# Minibinder design review: HTH hxlR-type domain-containing protein

The target is an HTH hxlR-type domain-containing protein.

Target sequence: MLQLQVISAEWEACTALSAVQDALYVLNGKWKLPIIVALSSGNKRFNELQKTVKGIAAKVLSHELKELELNGFVIRKVHNGTPVMVEYELTDYSNSLGDVVKSLRDWGMMHREKIRSQLKKEKPVQQEEILRKIS

Starting minibinder sequence: SPDFFSEEEFEDMTAEDIITLAERADPQMYEQMLKLIIKRAKKFSQKEKEKIVAKFMEEFFVFFKANGGKETEEMKKLLKNILKFERLFLSQ

Computed backbone of the complex, before any changes:
């Protein structure tokens, strides 16, 4: 019984590591999840995404959108009209990331408060060092 | 015409970066893109230039089909800009 629990715990840890690695493989880098979040408020054109996702270069955005489309999270839509428009839209599969995004948001807010509390306790020189590491 | 890009954004783009951007950008952005890419023509081999031109023409046909195959003034202007780009860019 005890030995079966140890084996089961190790199996669960190995499975969790492999699953997290699979998730990170498709959601890698600092831009993919922010782009998904930006699109969660509605379809956006390329330059609208670039304005919403502050600091992203055009060549980086174009590569990230291509990867997100290949992995099934985003679809490129070309609309007829005057003018012709290109928009990016989240797929239904991207809805599966809802809890992931919420958990990252909640943890990020908690982490931000931890850093703010640490800064209140530190001398100015150390405050600058902390801010540099997290920026 | 709106300004969509700074010249800095194009300084270090490879041919593959330009091709990927052409595939993803809105057609309204093309006029500025083509002008900025021409300024960097000497950085690309003739084969790379041909790939870039071919990609813009391929995307024109994507937009043309999406617009119902209609020769609107927008489509005529887009084609004219791409053909001018082809002439100037390949002659470098």
């Amino acid at each position: 019984m005890l030995q079966l629990q140890v084996i089961s715990a190790e199996w669960e840890a190995c499975t969790a590591l492999s699953a997290v690695q699979d998730a990170l493989y498709v959601l890698n880098g600092k831009w993919k999840l922010p782009i998904i979040v930006a699109l969660s408020s509605g379809n956006k054109r390329f330059n609208e995404l670039q304005k919403t996702v502050k600091g992203i270069a055009a060549k980086v955005l174009s590569h990230e959108l291509k990867e997100l489309e290949l992995n099934g999270f985003v679809i490129r839509k070309v609309h007829n009209g005057t003018p012709v428009m290109v928009e990016y839209e989240l797929t239904d599969y991207s809805n599966s990331l809802g809890d992931v995004v919420k958990s990252l948001r909640d943890w990020g807010m908690m982490h931000r408060e931890k850093i703010r509390s640490q800064l209140k306790k530190e001398k100015p020189v150390q405050q600058e060092e902390i801010l540099r590491k997290i920026s | 015409s709106p300004d969509f890009f700074s010249e800095e954004e194009f300084e270090d783009m490879t041919a593959e970066d330009i091709i990927t951007l052409a595939e993803r950008a809105d057609p309204q952005m093309y006029e500025q893109m083509l002008k900025l890419i021409i300024k960097r023509a000497k950085k690309f081999s003739q084969k790379e230039k041909e790939k870039i031109v071919a990609k813009f023409m391929e995307e024109f046909f994507v937009f043309f089909k999406a617009n119902g195959g209609k020769e609107t003034e927008e489509m005529k202007k887009l084609l004219k800009n791409i053909l001018k780009f082809e002439r100037l860019f390949l002659s470098q």

Every structure and every effect on binding described here is a computational prediction, not a measurement.

## The surface around target F46 and Y88

Trial 1 evaluates the binder mutation M29R, which is predicted to hurt binding relative to the starting design, the initial reference. M29, in binder helix 3, rests against target F46, and with arginine there the binder has no reliable placement on the target. A charged group is probably a poor substitute for methionine beside an aromatic ring.

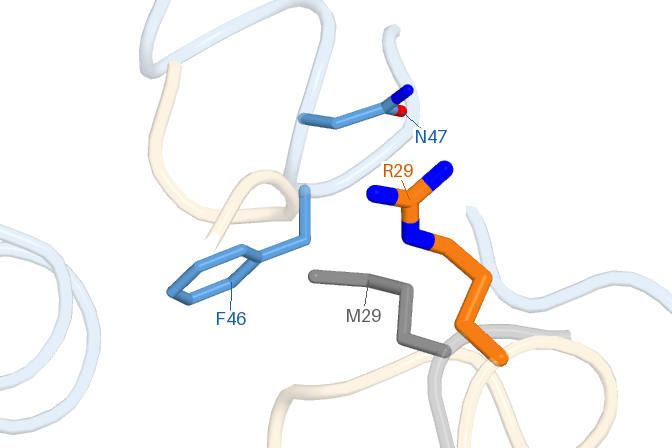
M29R laid onto the reference pose near target F46 and N47, with the old side chain in gray, the new one in orange and target residues in blue. Throughout, dashed lines are the polar contacts of just the one model drawn; some don't hold up in repeat predictions, and the text doesn't count them.

In trial 2, predicted affinity after R24G is about unchanged, so the reference stays. R24, in binder helix 2, lies against target F46, S62, K66 and Y88, forms a salt bridge with target E69, and hydrogen-bonds to Y88 through its backbone. Glycine keeps only the backbone bond, and binder F63 also loses contact with target V78. For all its contacts, the arginine side chain seems to bring little net benefit.

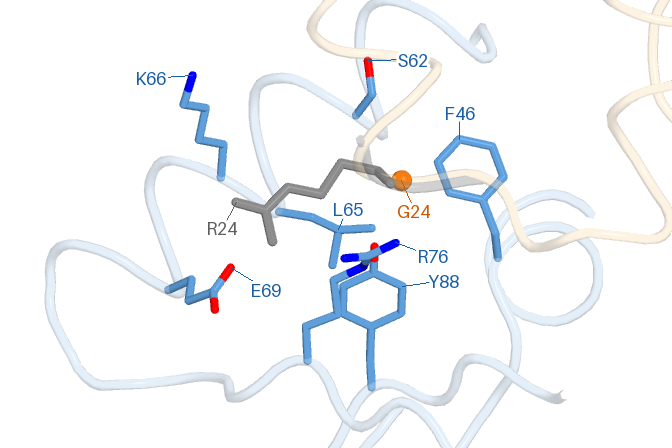
R24G among target F46, S62, K66, E69 and Y88.

Once R24K is made in trial 3, the binder is expected to grip the target more loosely than the reference does. Lysine retains the positive charge that pairs with target E69, yet the variant cannot be positioned with confidence. The contacts do not explain why lysine fares worse than glycine.

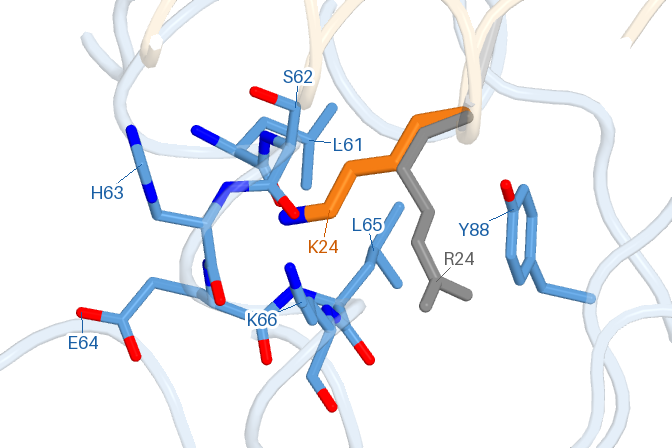
R24K superimposed on the reference pose beside target S62, L65, K66 and Y88.

## Contacts at target R76 and F46

I read E23N, trial 4, as a predicted loss for binding. E23, in binder helix 2, hydrogen-bonds to target R76 through its backbone, and the asparagine variant has no dependable pose. Asparagine could in principle make the same bond, so the loss may reflect the missing negative charge or asparagine's weaker preference for helices.

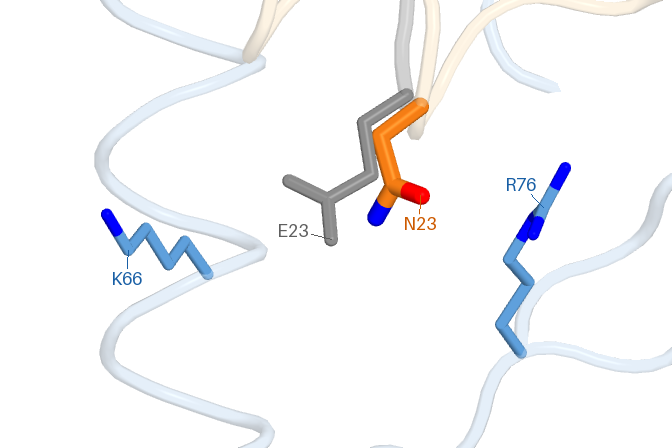
E23N beside target K66 and R76.

Against the reference, M29L in trial 5 is predicted to leave binding about the same, and it is not carried forward. Where methionine sits against target F46, leucine only grazes F46 and N47, while binder Q28 gains a hydrogen bond to the backbone of target V84. Together with M29R, this suggests that staying nonpolar matters more here than close packing.

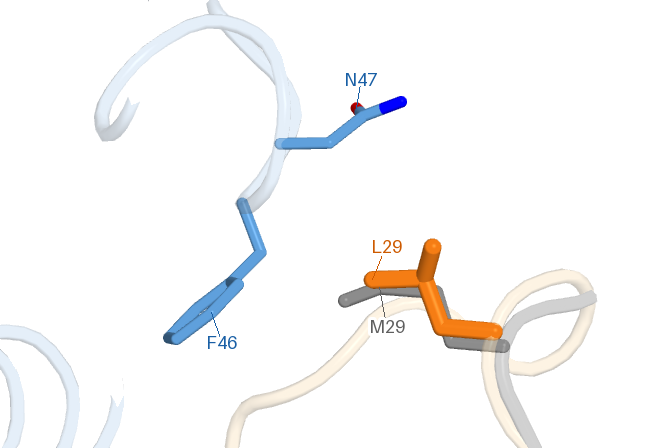
M29L next to target F46 and N47.

Trial 6 tests E59L, which hurts predicted binding. E59, in binder helix 4, forms a salt bridge with target R76. Leucine cannot supply that charge pairing, which may be why the variant's position on the target becomes uncertain.

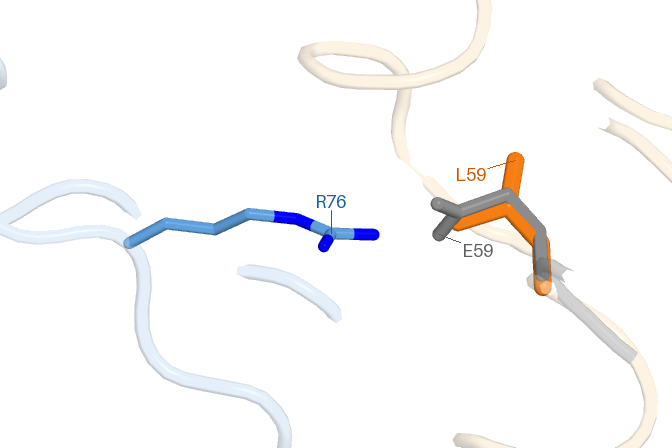
E59L overlaid on the reference pose next to target R76.

## The target helix from A58 to E69 and its neighbors

In trial 7, predicted affinity after T20I is greatly improved, and this design becomes the reference. Position 20, in binder helix 2, lies against target S62, H63 and K66 both before and after the mutation. Isoleucine keeps threonine's branched shape but replaces the hydroxyl with a larger hydrocarbon group. Since the partners are the same, the gain plausibly comes from covering the histidine ring and the lysine's carbon chain better, with no hydroxyl to strip of water.

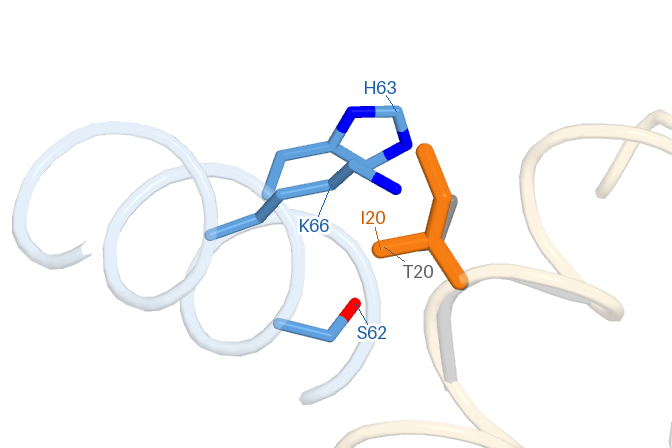
T20I against target S62, H63 and K66.

With D17S added in trial 8, the binder is expected to hold the target far more loosely than the new reference does. D17, in binder helix 2, rests on target K59, forms a salt bridge with it, and hydrogen-bonds to target H63. The serine variant yields no trustworthy pose, probably because a short, neutral side chain cannot serve both partners.

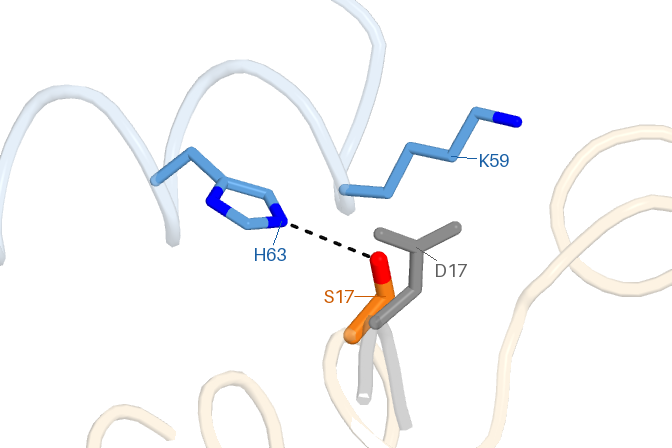
D17S near target K59 and H63.

To my eye, M29D in trial 9 is a large predicted loss. Aspartate trades methionine's contact with target F46 for a hydrogen bond to target N47. Elsewhere, binder F4 and E74 gain contacts with target F46 and V84 respectively, while binder L21 loses target A58. Both charges have now fared poorly at binder position 29 while leucine is tolerated, which points to a preference for nonpolar side chains.

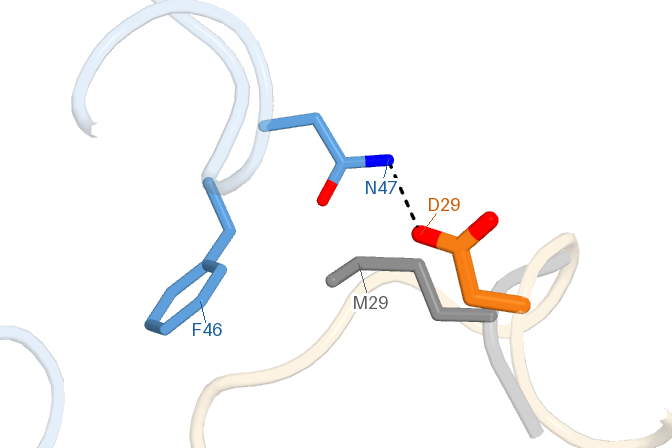
M29D beside target F46 and N47.

Compared with the reference, R24E in trial 10 is predicted to make a poorer binder. Glutamate still touches target F46, S62 and K66, keeps the backbone bond to target Y88 and adds a side-chain hydrogen bond to it. The backbone of binder A25 also gains a bond to target R76. However, the salt bridge with target E69 gives way to two negative charges close together. Glycine loses that bridge without penalty, so repulsion is the likelier cause.

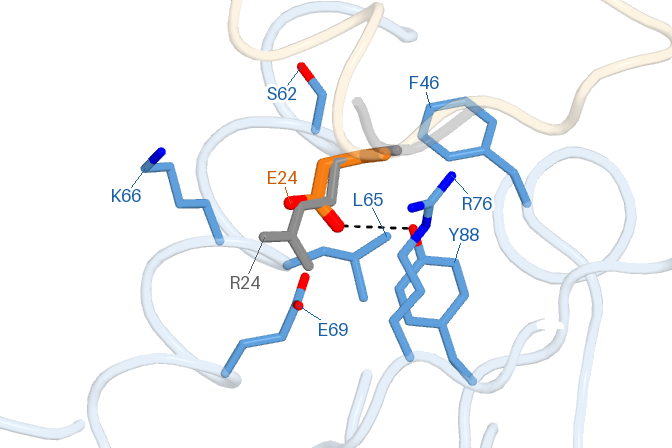
R24E among target F46, S62, K66, E69 and Y88.

Trial 11 evaluates E9F, which severely hurts modelled binding. In the reference, E9 in binder helix 1 hydrogen-bonds to target Q50 and to the backbone of target A58. With phenylalanine, no well-defined complex emerges. The ring can make neither bond and may be too bulky for this polar spot.

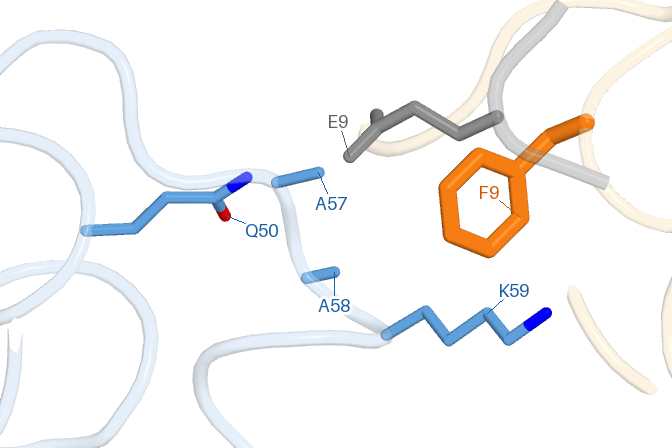
E9F near target Q50, A57, A58 and K59.

In trial 12, computed affinity after E23V is sharply reduced. In the current reference, binder E23 has a salt bridge with target K66 as well as its backbone bond to target R76, and the valine variant cannot be placed reliably. Like asparagine, valine removes the charge and suits a helix less well than glutamate, so these trials cannot separate the two explanations.

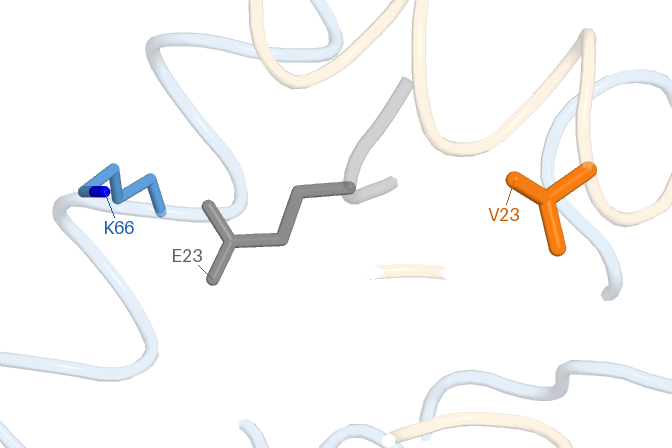
E23V laid onto the reference pose beside target K66.

Once F5Y is made in trial 13, the binder is predicted to grip far more loosely than the reference. F5, in the binder's N-terminal loop, sits against target A58, whereas the tyrosine variant's pose is uncertain. The added hydroxyl may be unwelcome at a nonpolar contact, though the contacts do not account for so large an effect.

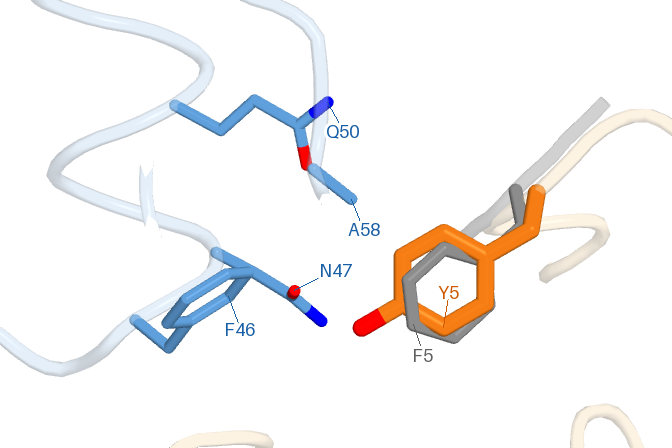
F5Y with target F46, N47, Q50 and A58.

## The target loop around P83

As I see it, E74R in trial 14 is a major loss for predicted binding. E74, in binder helix 5, touches target P83 and hydrogen-bonds to the backbone of target V84. Arginine keeps the P83 contact but loses the bond, and binder M75 no longer reaches target V84. A carboxylate can accept a hydrogen bond from a backbone amide and arginine's side chain cannot, so glutamate probably helps anchor this helix to the loop.

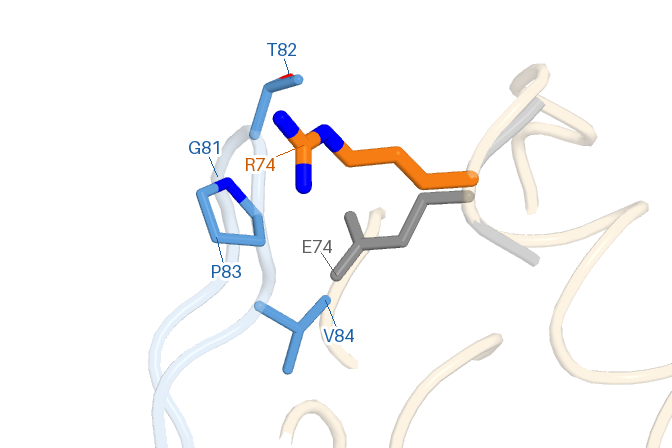
E74R beside target G81, T82, P83 and V84.

## The target face spanning K59, E69 and Y88

Against the reference, D17Q in trial 15 is predicted to give a much poorer binder. Glutamine can form hydrogen bonds but cannot reproduce aspartate's salt bridge with target K59, and the variant has no convincing placement. With both a small and a longer neutral side chain faring badly, the negative charge near target K59 and H63 looks important.

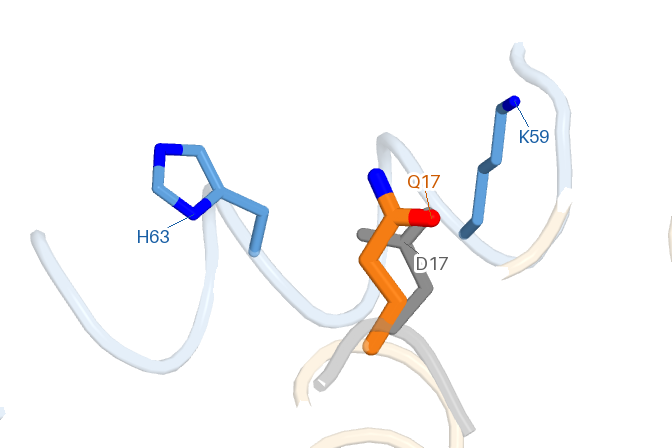
D17Q next to target K59 and H63.

Trial 16 tests R24Y, which helps predicted binding and joins T20I in the reference. Tyrosine keeps the contacts with target F46, S62, K66 and Y88, including the backbone bond to Y88, and also reaches target L65 and R76. A hydrogen bond to target E69 replaces the salt bridge. The rigid ring probably fills this partly nonpolar pocket better than a flexible charged chain does, while its hydroxyl satisfies E69. The gain comes even though binder E23 now sits near the like charge of target E69.

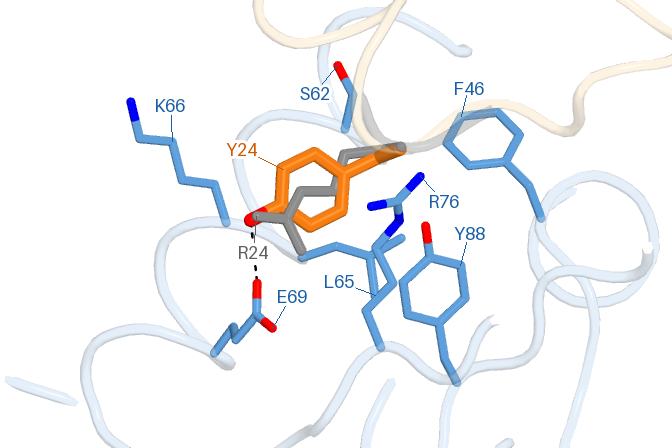
R24Y among target F46, S62, L65, K66, E69, R76 and Y88.

## The target loop around G81

In trial 17, predicted affinity after N67A is improved, and the mutation is kept. N67, in binder helix 4, hydrogen-bonds to the backbone of target G81 and lies against target V84, whereas alanine scarcely reaches either. Its neighbors make new contacts: binder A66 forms a backbone-to-backbone hydrogen bond with target G81 and shifts from target V78 to V84, while binder V62 takes up V78. The smaller, helix-favoring residue apparently lets the helix settle differently against the loop.

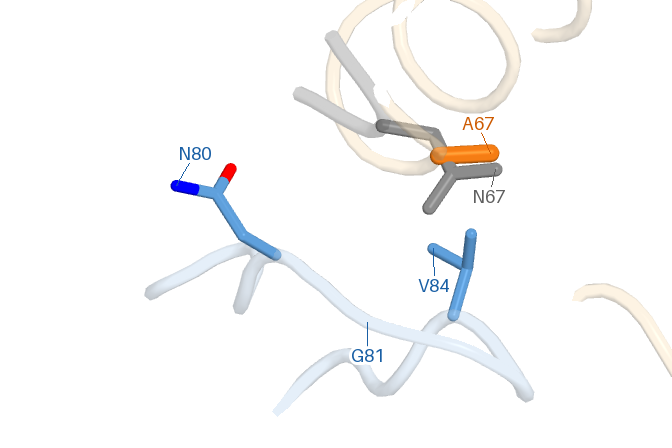
N67A near target N80, G81 and V84.

## The interface as a whole

The best design is T20I+R24Y+N67A. It is predicted to bind far better than the starting design, and its interface is modelled with confidence.

Final sequence: SPDFFSEEEFEDMTAEDIIILAEYADPQMYEQMLKLIIKRAKKFSQKEKEKIVAKFMEEFFVFFKAAGGKETEEMKKLLKNILKFERLFLSQ

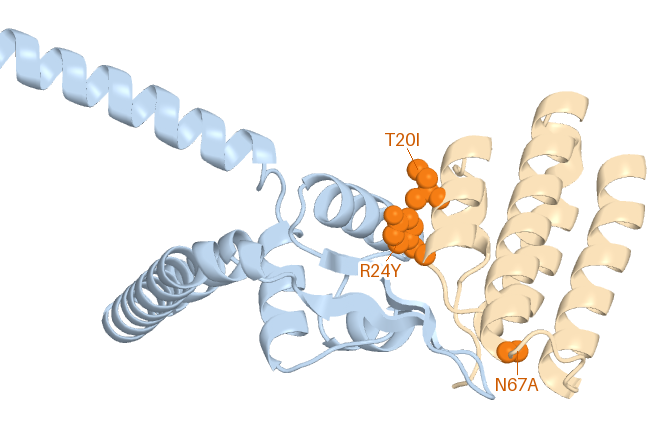
The whole T20I+R24Y+N67A complex, with the target in pale blue, the binder in pale orange and the mutated side chains as orange spheres.

The predictions favor an interface built around binder helix 2. They prefer isoleucine to threonine at position 20, against target S62, H63 and K66, and tyrosine at position 24, where a ring can reach target F46, L65 and Y88 and a hydroxyl can meet target E69. Lysine and glutamate are both disfavored at 24. In binder helix 4, they favor a small alanine at 67, beside the target's G81 loop.

Around that core, the predictions favor keeping the binder's acidic residues: D17 for target K59 and H63, E59 for target R76, and E9 and E74 for the backbones of target A58 and V84 respectively. Binder E23 is also preferred to asparagine or valine, although both comparisons predate its approach to target E69. The nonpolar contacts are best left nonpolar, with phenylalanine at binder position 5 and methionine or leucine at 29. The changes to avoid, on these predictions, are a charge at 29, an added hydroxyl at 5, and neutralizing or reversing those acidic side chains.